# Antibody Fv substitutions against a Pseudomonas DUF1654 domain-containing protein

Target, a DUF1654 domain-containing protein from Pseudomonas: MRTSPSFSTTPPHTYERIGHRLRDLVSAPKAQRLQCVTVRRLKEEDPADWRRVINEIAGTAGVKVEDLGNEAYRIAWSDYCDY

Starting Fv, numbered sequentially along each chain: VH: QVQLVQSGAEVKKPGSSVKVSCKASGGTSYLGIVSWVRQAPGQGLEWMGWIDAYDGNTNYAQKFQGRVIITADESSNTAYMELNSLKSEDTAVYYCAKPSERFLTEYIFKRGVPLDIWGQGTMVTVSS VL: DIVLTQTPLSLPVSLGDQASISCRSSQSLLHSNGNTYLHWYLQKPGQSPKLLIYKASNRFSGVPDRFSGSGSGTDFTLKISRVEAEDLGVYFCSQNLPGSPVTFGAGTKLELK

Predicted starting complex, target first:
């Protein structure tokens, strides 16, 4: 089990891997057309790292996050999301 | 804090190749996107290309297309730049550079990211 | 490729002077996502480049507030309100507009008169 580090100088490996996975999901042709995507934490991803990434996305200008329950979120990066 | 540590200076003959390494250390930061930028003596900065270490995709500046090969080894957190068919005008300091994790969300949304972590540079001298 | 033209190429100053460096882009750096992909770097003698300003006007962490960036579209300016000795070096603008190769301006050398 991987946990978030107690110090900010040694970020967990799972944190960056979640970021790369979310980039893949954002890059998919359907997501790019809709300007939104629905994502869920994978079992192997540390829950603390998942929450950290989602929180940072929610604080990003021009990006909206909707909590769908069960660790799933809808992420939209424009005012219009045709979903 | 993550640091990029590059391999040592090299002296090469024209027509040969050079391979410069760039290792992420000082933490356990994942490589992510790594760019290579060179600077000839007394000259400006010239972008050569980048690699996304996660999926292996590369993008090369047109000037270097066909001569440069950028690779990454995720297991060792090391990126490499190989420049072939060296000429005297390839004499330069070669830098690797990457965005820090503070730009992870920009990376996620394909919003180009600035380069805030730079290696110390590797001098490559091409002379006969 | 997007061409960045910096002026001046050499900027002699006295300590305490205000300095202003221009970067002009051959095409707009404003992306449809609302971001402007123009960045400023400082390379001090014998050192690697360091990020100063990102996305035209955002001061990077640890950069003194005497540095400011402005502009939009194709015309950008970096200002130093009171030049200090540690500010001497070469300033580069750079663009990384999504979908285009990364390019740099030729640099502006800030040096003592």
């Amino acid at each position: 089990m991987r946990t978030s580090p107690s110090f900010s100088t040694t970020p967990p490996h799972t944190y960056e891997r979640i970021g790369h996975r979310l980039r893949d999901l954002v890059s998919a042709p359907k997501a790019q057309r809709l300007q939104c995507v629905t994502v869920r934490r994978l079992k192997e991803e540390d829950p603390a790292d998942w929450r950290r990434v989602i929180n940072e996305i929610a604080g990003t200008a021009g990006v909206k996050v909707e909590d769908l329950g069960n660790e799933a979120y809808r992420i939209a990066w424009s005012d219009y999301c045709d979903y | 804090q993550v640091q990029l540590v590059q391999s040592g200076a090299e002296v090469k003959k024209p027509g040969s190749s050079v391979k410069v390494s760039c290792k992420a250390s000082g933490g356990t930061s994942y490589l992510g996107i790594v760019s290579w930028v060179r600077q000839a003596p007394g000259q400006g900065l010239e972008w050569m290309g980048w690699i996304d270490a996660y999926d292996g995709n590369t993008n090369y500046a047109q000037k270097f297309q066909g001569r440069v090969i950028i690779t990454a080894d995720e297991s060792s957190n090391t990126a490499y730049m190989e420049l072939n068919s060296l000429k005297s005008e390839d004499t330069a300091v070669y830098y690797c550079a990457k965005p820090s994790e503070r730009f992870l969300t920009e990376y996620i949304f394909k919003r180009g990211v600035p380069l805030d972590i730079w290696g110390q540079g590797t001098m490559v001298t091409v002379s006969s | 490729d997007i061409v960045l033209t910096q002026t001046p190429l050499s900027l002699p100053v006295s300590l305490g002077d205000q300095a202003s460096i221009s970067c002009r882009s051959s095409q707009s750096l404003l992306h449809s996502n609302g971001n402007t992909y123009l960045h400023w770097y400082l390379q001090k003698p014998g050192q690697s480049p360091k990020l100063l300003i990102y996305k035209a006007s955002n001061r990077f962490s640890g950069v003194p507030d005497r540095f400011s960036g402005s502009g939009s579209g194709t015309d950008f300016t970096l200002k130093i309100s009171r030049v200090e000795a540690e500010d001497l070096g070469v300033y580069f603008c750079s663009q990384n507009l999504p979908g285009s190769p990364v390019t740099f301006g030729a640099g502006t050398k800030l040096e003592l008169k």

Every structure and binding effect below came from a computational prediction, not a measurement.

## Design 1: heavy Y107Q

Heavy Tyr107 in CDR-H3 lay against target His20 and Arg23, hydrogen-bonding to His20 and, through backbone, to Arg23. Predicted affinity for the Y107Q variant was far lower than for the running best, the starting Fv.

The pose shifted, and only the backbone bond survived. Glutamine can hydrogen-bond too, but probably could not replace a broad ring lying along the target helix.

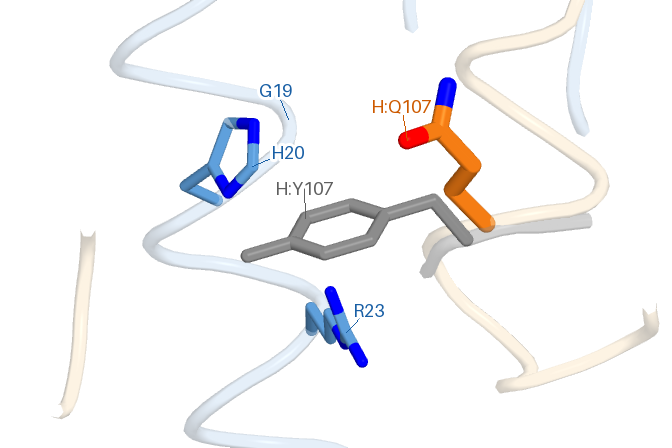
Heavy Y107Q near target Gly19, His20 and Arg23, with the old side chain gray, the new one orange and target residues blue. Dashes in these pictures mark polar contacts in a single prediction; only those that persist from model to model count as bonds in the text.

## Design 2: heavy Y30S

Heavy Tyr30 in CDR-H1 rested on target Glu16 and His20. Y30S made predicted binding little different.

In a shifted pose, Ser30 and neighboring heavy Ser29 both hydrogen-bonded to target Glu16. These polar contacts may have offset the lost ring, but the substitution was not kept.

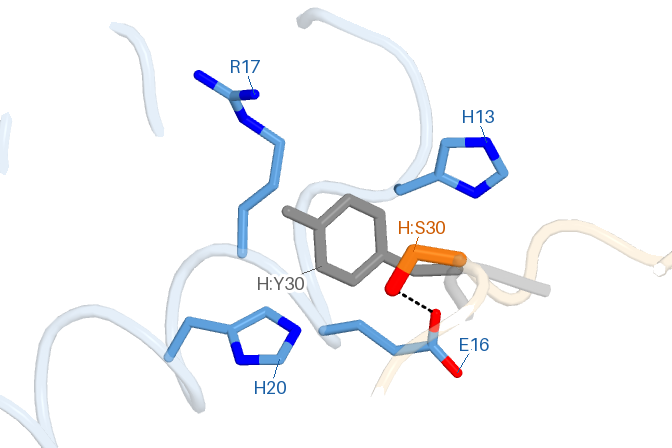
Heavy Y30S beside target His13, Glu16, Arg17 and His20.

## Design 3: heavy G26S, E101I and I108N

Heavy Gly26 in CDR-H1 had no consistent target contact. In CDR-H3, Glu101 touched target Tyr15 and formed a salt bridge with Arg52, while sitting near the like-charged Glu16. Heavy Ile108 nestled against target Gly19, Leu22 and Ile57. Binding for this variant seemed, computationally, far weaker than for the running best.

No reliable pose emerged. Putting polar asparagine into a hydrophobic patch and removing the salt bridge were both plausible causes, but could not be separated.

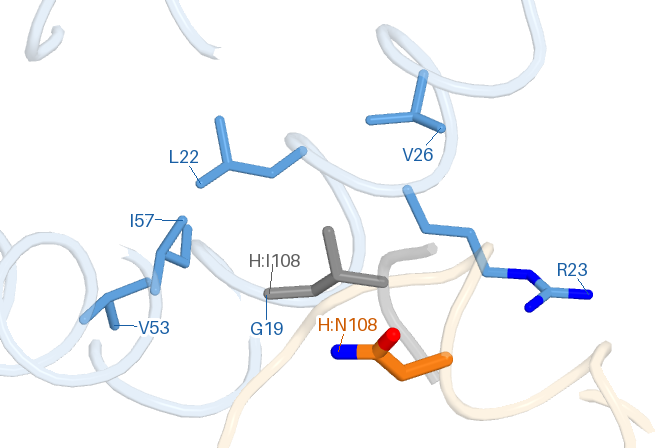
Heavy I108N laid onto the earlier pose, near target Gly19, Leu22 and Ile57.

## Design 4: heavy Y30Q

Glutamine replaced heavy Tyr30, the ring on target Glu16 and His20. The bottom line on Y30Q was that predicted binding was essentially unaffected.

Gln30 leaned on target His13 and made a backbone hydrogen bond to Glu16, while heavy Thr28 gained one to His13. CDR-H1 apparently had several comparable ways to meet this end of the helix.

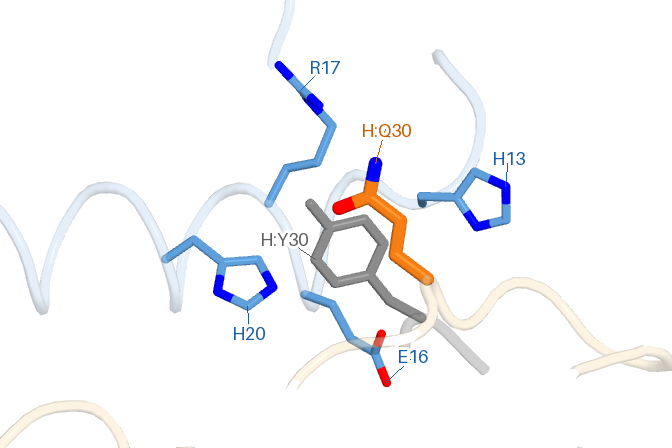
Heavy Y30Q with target His13, Glu16, Arg17 and His20.

## Design 5: heavy T105F, F109G and K110N

In CDR-H3, heavy Thr105 sat against target Glu56 and Ile57, and heavy Lys110 against target Ser27. Heavy Phe109 covered a hydrophobic patch of target Val26, Ile57, Val63, Ile75 and Trp77. For this variant, expected binding was far weaker than the running best's.

The complex could not be modelled with confidence. Glycine would leave that patch uncovered and loosen the loop, though crowding at 105 or the lost lysine could also have contributed.

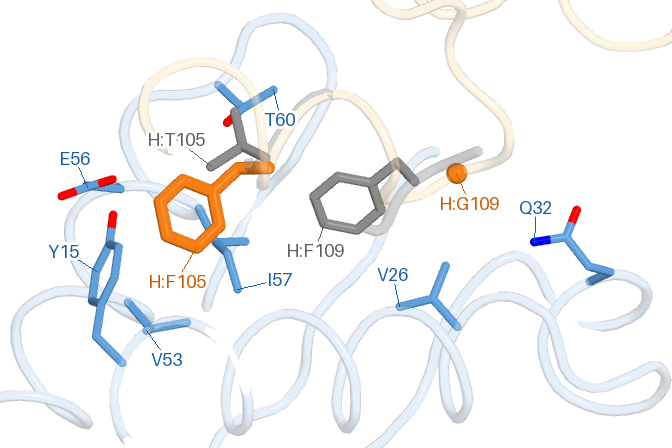
Heavy T105F and F109G near target Val26, Glu56, Ile57 and Thr60.

## Design 6: heavy G32Q

Heavy Gly32 in CDR-H1 only grazed target His20. Predicted affinity for G32Q was similar to the running best's.

Gln32 brushed target Glu16 and His20 without engaging either. There seemed to be room for a side chain, but little for this one to gain.

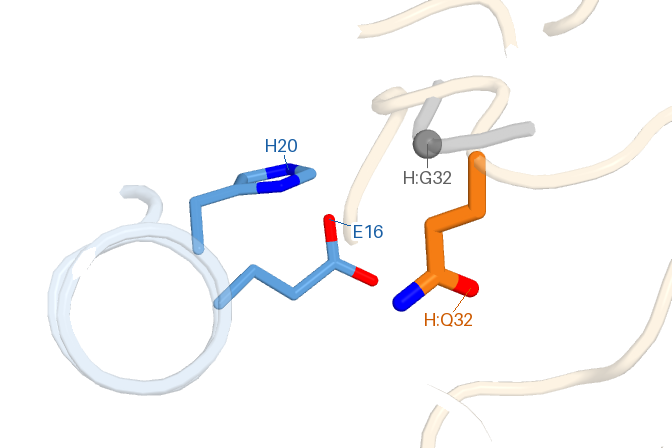
Heavy G32Q next to target Glu16 and His20.

## Design 7: heavy Y54F

Heavy Tyr54 in CDR-H2 pressed against target His20 and Asp24. Y54F left modelled binding about the same.

The pose moved, and Phe54 kept His20 but lost Asp24. The tyrosine hydroxyl apparently added little.

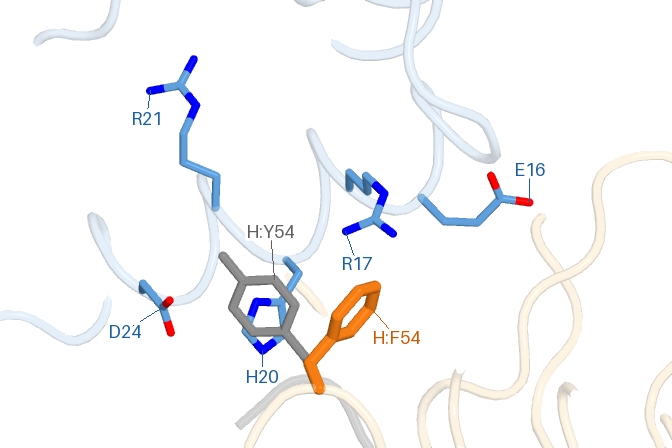
Heavy Y54F alongside target His20, Arg21 and Asp24.

## Design 8: heavy T105E

Glutamate replaced heavy Thr105, which touched target Glu56 and Ile57. Computed binding strength for T105E was far below that of the running best.

No dependable pose was found. Repulsion from target Glu56 was a reasonable suspect, as was fitting a longer, charged side chain against Ile57.

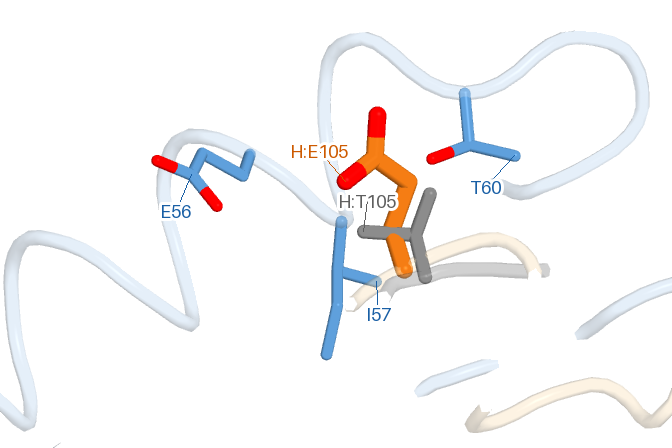
Heavy T105E near target Glu56, Ile57 and Thr60.

## Design 9: heavy Y30T, Y54N and T105L

Heavy Tyr30 had contacted target Glu16 and His20, heavy Tyr54 target His20 and Asp24, and heavy Thr105 target Glu56 and Ile57. The net prediction for this trio was poorer binding.

Thr30 hydrogen-bonded to Glu16 and His20, Asn54 touched His20 and hydrogen-bonded to Asp24, and Leu105 retained threonine's partners. However, heavy Arg111 lost its hydrogen bond to the backbone of target Ala61. The bulkier leucine might have nudged CDR-H3, but it was not tested alone. Extra hydrogen bonds did not guarantee a better prediction.

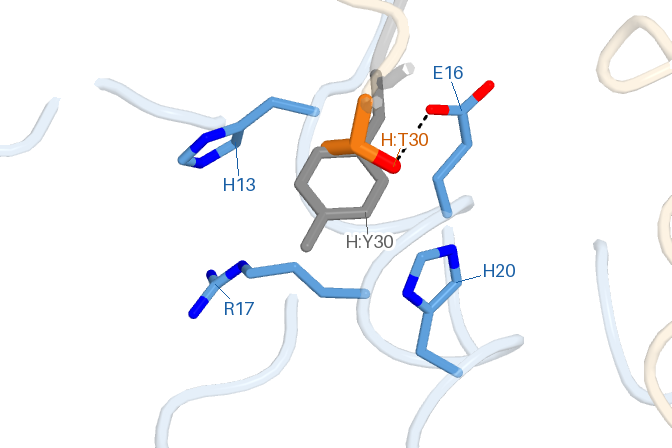
Heavy Y30T among target His13, Glu16, Arg17 and His20.

## Design 10: heavy Y30F

This substitution removed only the hydroxyl from heavy Tyr30, which lay on target Glu16 and His20. Y30F was expected to bind on par with the running best.

Phe30 held both contacts despite a change in pose. With serine and glutamine also tolerated, position 30 looked undemanding.

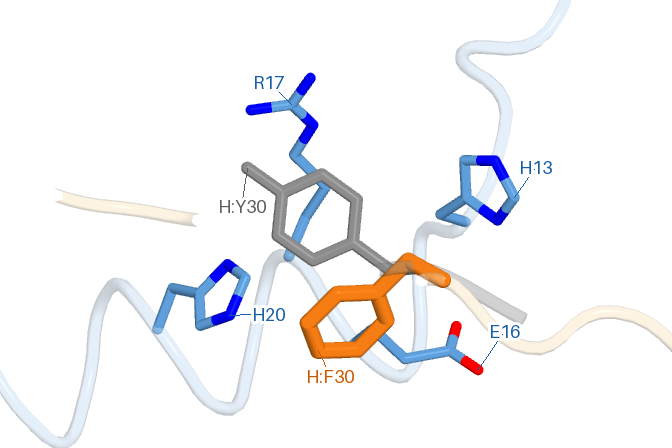
Heavy Y30F beside target His13, Glu16, Arg17 and His20.

## Design 11: heavy E101V, F109K and K110D

Heavy Glu101 had touched target Tyr15 and paired with Arg52. Heavy Phe109 had covered the patch around target Val26 and Trp77, and heavy Lys110 had met target Ser27. Predicted affinity for this variant was far lower than the running best's.

Its placement on the target was uncertain. Burying lysine among hydrophobic residues would be costly, but the missing salt bridge and the charge reversal at 110 prevented blaming one substitution.

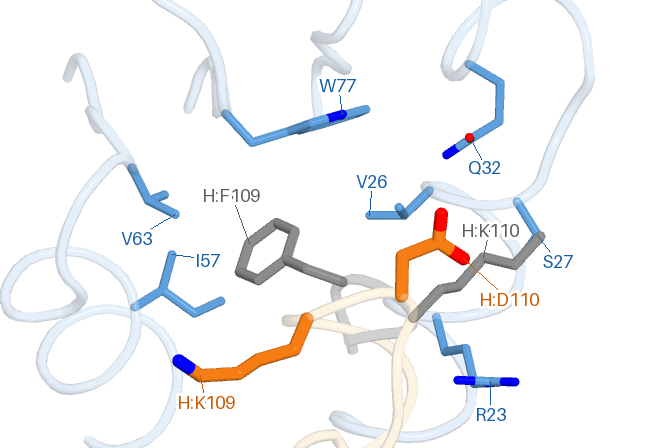
Heavy F109K and K110D laid onto the earlier pose, near target Val26, Ser27, Val63 and Trp77.

## Design 12: heavy G26P, I108F and R111K

Heavy Gly26 made no lasting contact, heavy Ile108 fitted against target Gly19, Leu22 and Ile57, and heavy Arg111 hydrogen-bonded to the target Ala61 backbone. Together, these substitutions made predicted binding far weaker.

No trustworthy pose resulted. Phenylalanine preserved hydrophobicity but may have been the wrong shape between the helices. Lysine's shorter reach or proline's rigid backbone could also have mattered.

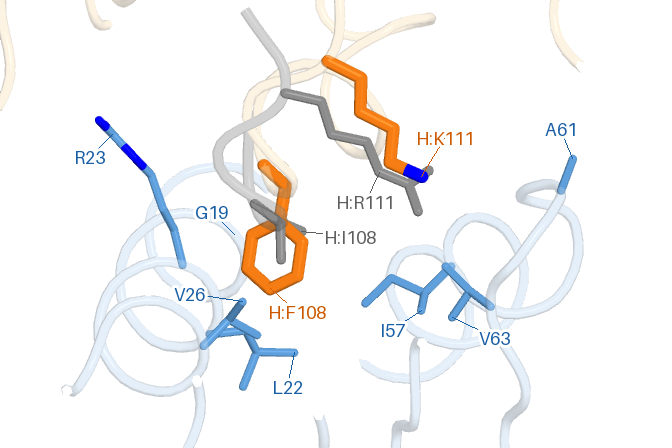
Heavy I108F and R111K near target Gly19, Leu22, Ile57 and Ala61.

## Design 13: heavy T105K

Lysine replaced heavy Thr105 opposite target Glu56 and Ile57. Modelled binding for T105K seemed weaker than for the running best.

The pose shifted, and Lys105 merely skimmed Glu56, Gly59 and Thr60, forming no salt bridge and losing Ile57. Since both charges fared poorly here, a compact fit probably mattered more than complementing Glu56.

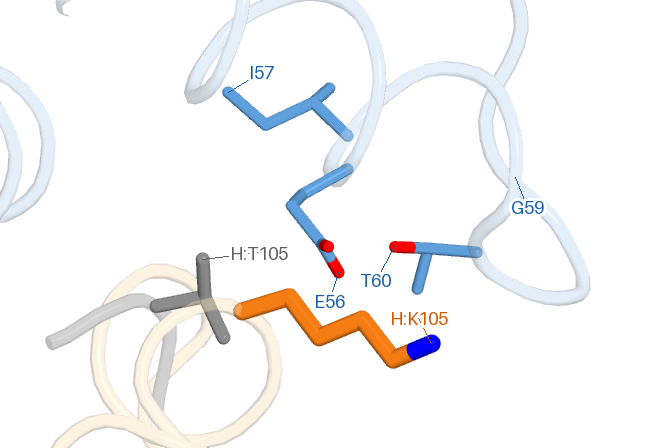
Heavy T105K with target Glu56, Ile57, Gly59 and Thr60.

## Design 14: heavy G32T, I108S and K110L

Heavy Gly32 had brushed target His20, heavy Ile108 had contacted target Gly19, Leu22 and Ile57, and heavy Lys110 had rested on target Ser27. The prediction came down to much poorer binding.

The variant had no convincing pose. Small, polar serine would probably underfill isoleucine's site. Every design that changed Ile108 had fared badly, though always with other substitutions present.

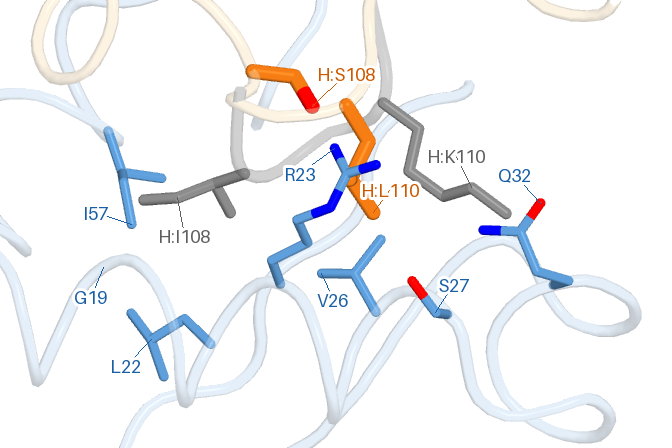
Heavy I108S and K110L laid onto the earlier pose, near target Leu22, Arg23, Ser27 and Ile57.

## Design 15: heavy Y54S

Serine replaced heavy Tyr54, the CDR-H2 ring against target His20 and Asp24. For Y54S, expected binding was stronger than the running best's, and this design took over as the running best.

Ser54 made only a glancing contact with target Arg23, so its own contacts did not explain the gain. The pose shifted, suggesting that removing the ring let the Fv settle differently. That would fit the neutral result with phenylalanine, which kept the bulk.

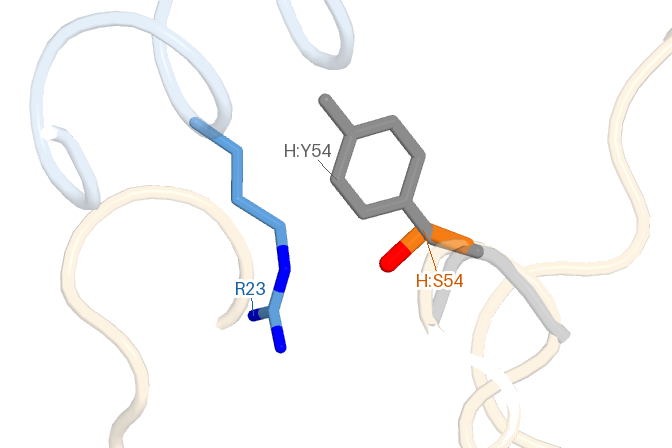
Heavy Y54S near target Arg23, with the earlier binder laid onto the variant's pose.

## Design 16: heavy T28F, S54G and F109L

In the Y54S background, heavy Thr28 in CDR-H1 grazed target Glu16, and heavy Ser54 grazed target Arg23. Heavy Phe109 still covered target Val26, Ile57, Val63, Ile75 and Trp77. Predicted affinity for this variant was higher than the running best's, so all three substitutions were carried forward.

The pose moved again. Phe28 lay against target Glu16 and Arg17, while heavy Tyr30 gave up a contact with Arg17. Gly54 had no persistent contact, and Leu109 only lightly touched target Val26, Thr60, Val63, Ile75 and Trp77. Heavy Lys110 regained contact with target Ser27.

The new ring at 28 or the extra room at 54 may have helped, but neither was isolated. Leucine kept 109 hydrophobic, and whether it helped or was simply tolerated remained open.

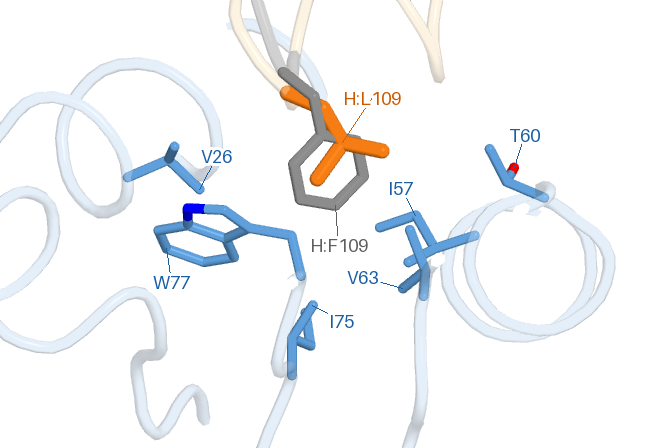
Heavy F109L near target Val26, Thr60, Val63, Ile75 and Trp77.

## Design 17: heavy T105Q

In the running best, heavy Thr105 now sat against target Ile57 and Thr60. T105Q made predicted binding far weaker.

Gln105 kept both contacts and added target Glu56, but the pose shifted. Heavy Tyr107 lost its packing and hydrogen bond with target His20, and heavy Phe28 lost target Arg17. Even an uncharged longer side chain at 105 apparently disturbed contacts elsewhere.

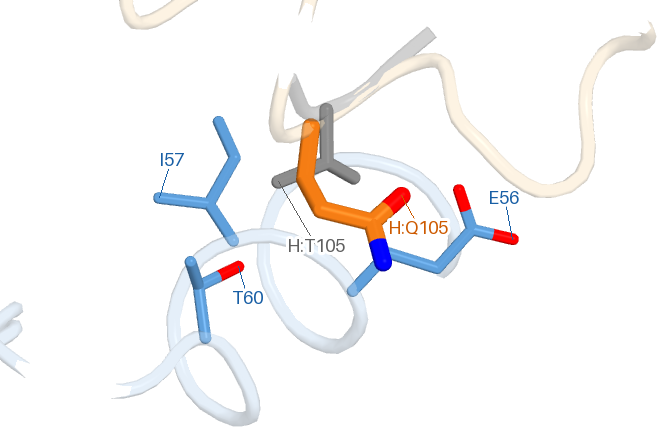
Heavy T105Q beside target Glu56, Ile57 and Thr60.

## The resulting Fv

Design 16 was the overall best, carrying heavy T28F, Y54G and F109L relative to the start. Its predicted binding was far better than the starting Fv's, although the modelled interface was only moderately confident.

Final sequence: VH: QVQLVQSGAEVKKPGSSVKVSCKASGGFSYLGIVSWVRQAPGQGLEWMGWIDAGDGNTNYAQKFQGRVIITADESSNTAYMELNSLKSEDTAVYYCAKPSERFLTEYILKRGVPLDIWGQGTMVTVSS VL: DIVLTQTPLSLPVSLGDQASISCRSSQSLLHSNGNTYLHWYLQKPGQSPKLLIYKASNRFSGVPDRFSGSGSGTDFTLKISRVEAEDLGVYFCSQNLPGSPVTFGAGTKLELK

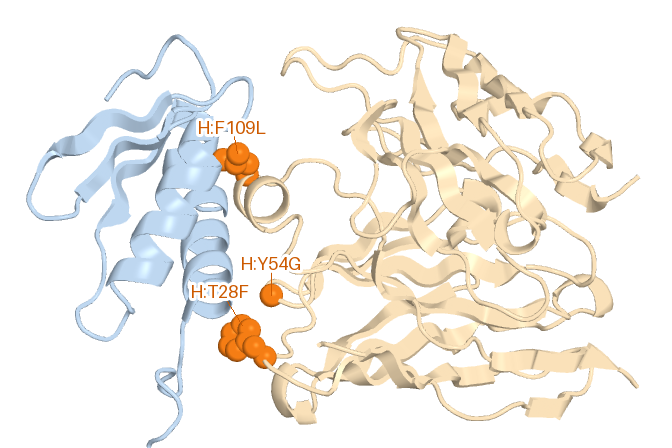
The whole final complex, with the target pale blue, the binder pale orange and side chains differing from the start as orange spheres.

## What the predictions favored on this target

The heavy chain carried the modelled interface, chiefly through CDR-H3. The best-supported preferences were an aromatic tyrosine at heavy 107, against target His20 and Arg23, and compact threonine at heavy 105, against target Ile57 and Thr60. Glutamine at 107, and glutamate, lysine or glutamine at 105, each weakened predicted binding alone.

Evidence from combined substitutions was less direct, but favored aliphatic isoleucine at heavy 108, against target Gly19, Leu22 and Ile57, and a hydrophobic residue at heavy 109. Heavy Leu104 also covered target Tyr15 and Gly19, though it was never varied. Hydrogen bonds from heavy Lys110 to target Ser27 and from heavy Arg111 to the target Ala61 backbone completed this region.

Outside CDR-H3, the predictions favored serine or glycine at heavy 54. In the final pose, heavy Ile33 packed against target Arg23 and heavy Asp52 formed a salt bridge with it. An aromatic at heavy 28 plausibly suited target Glu16 and Arg17, while heavy 30 and 32 tolerated change. The things to avoid were longer side chains at 105, losing the ring at 107 and, more tentatively, polar residues or glycine in the hydrophobic sites at 108 and 109.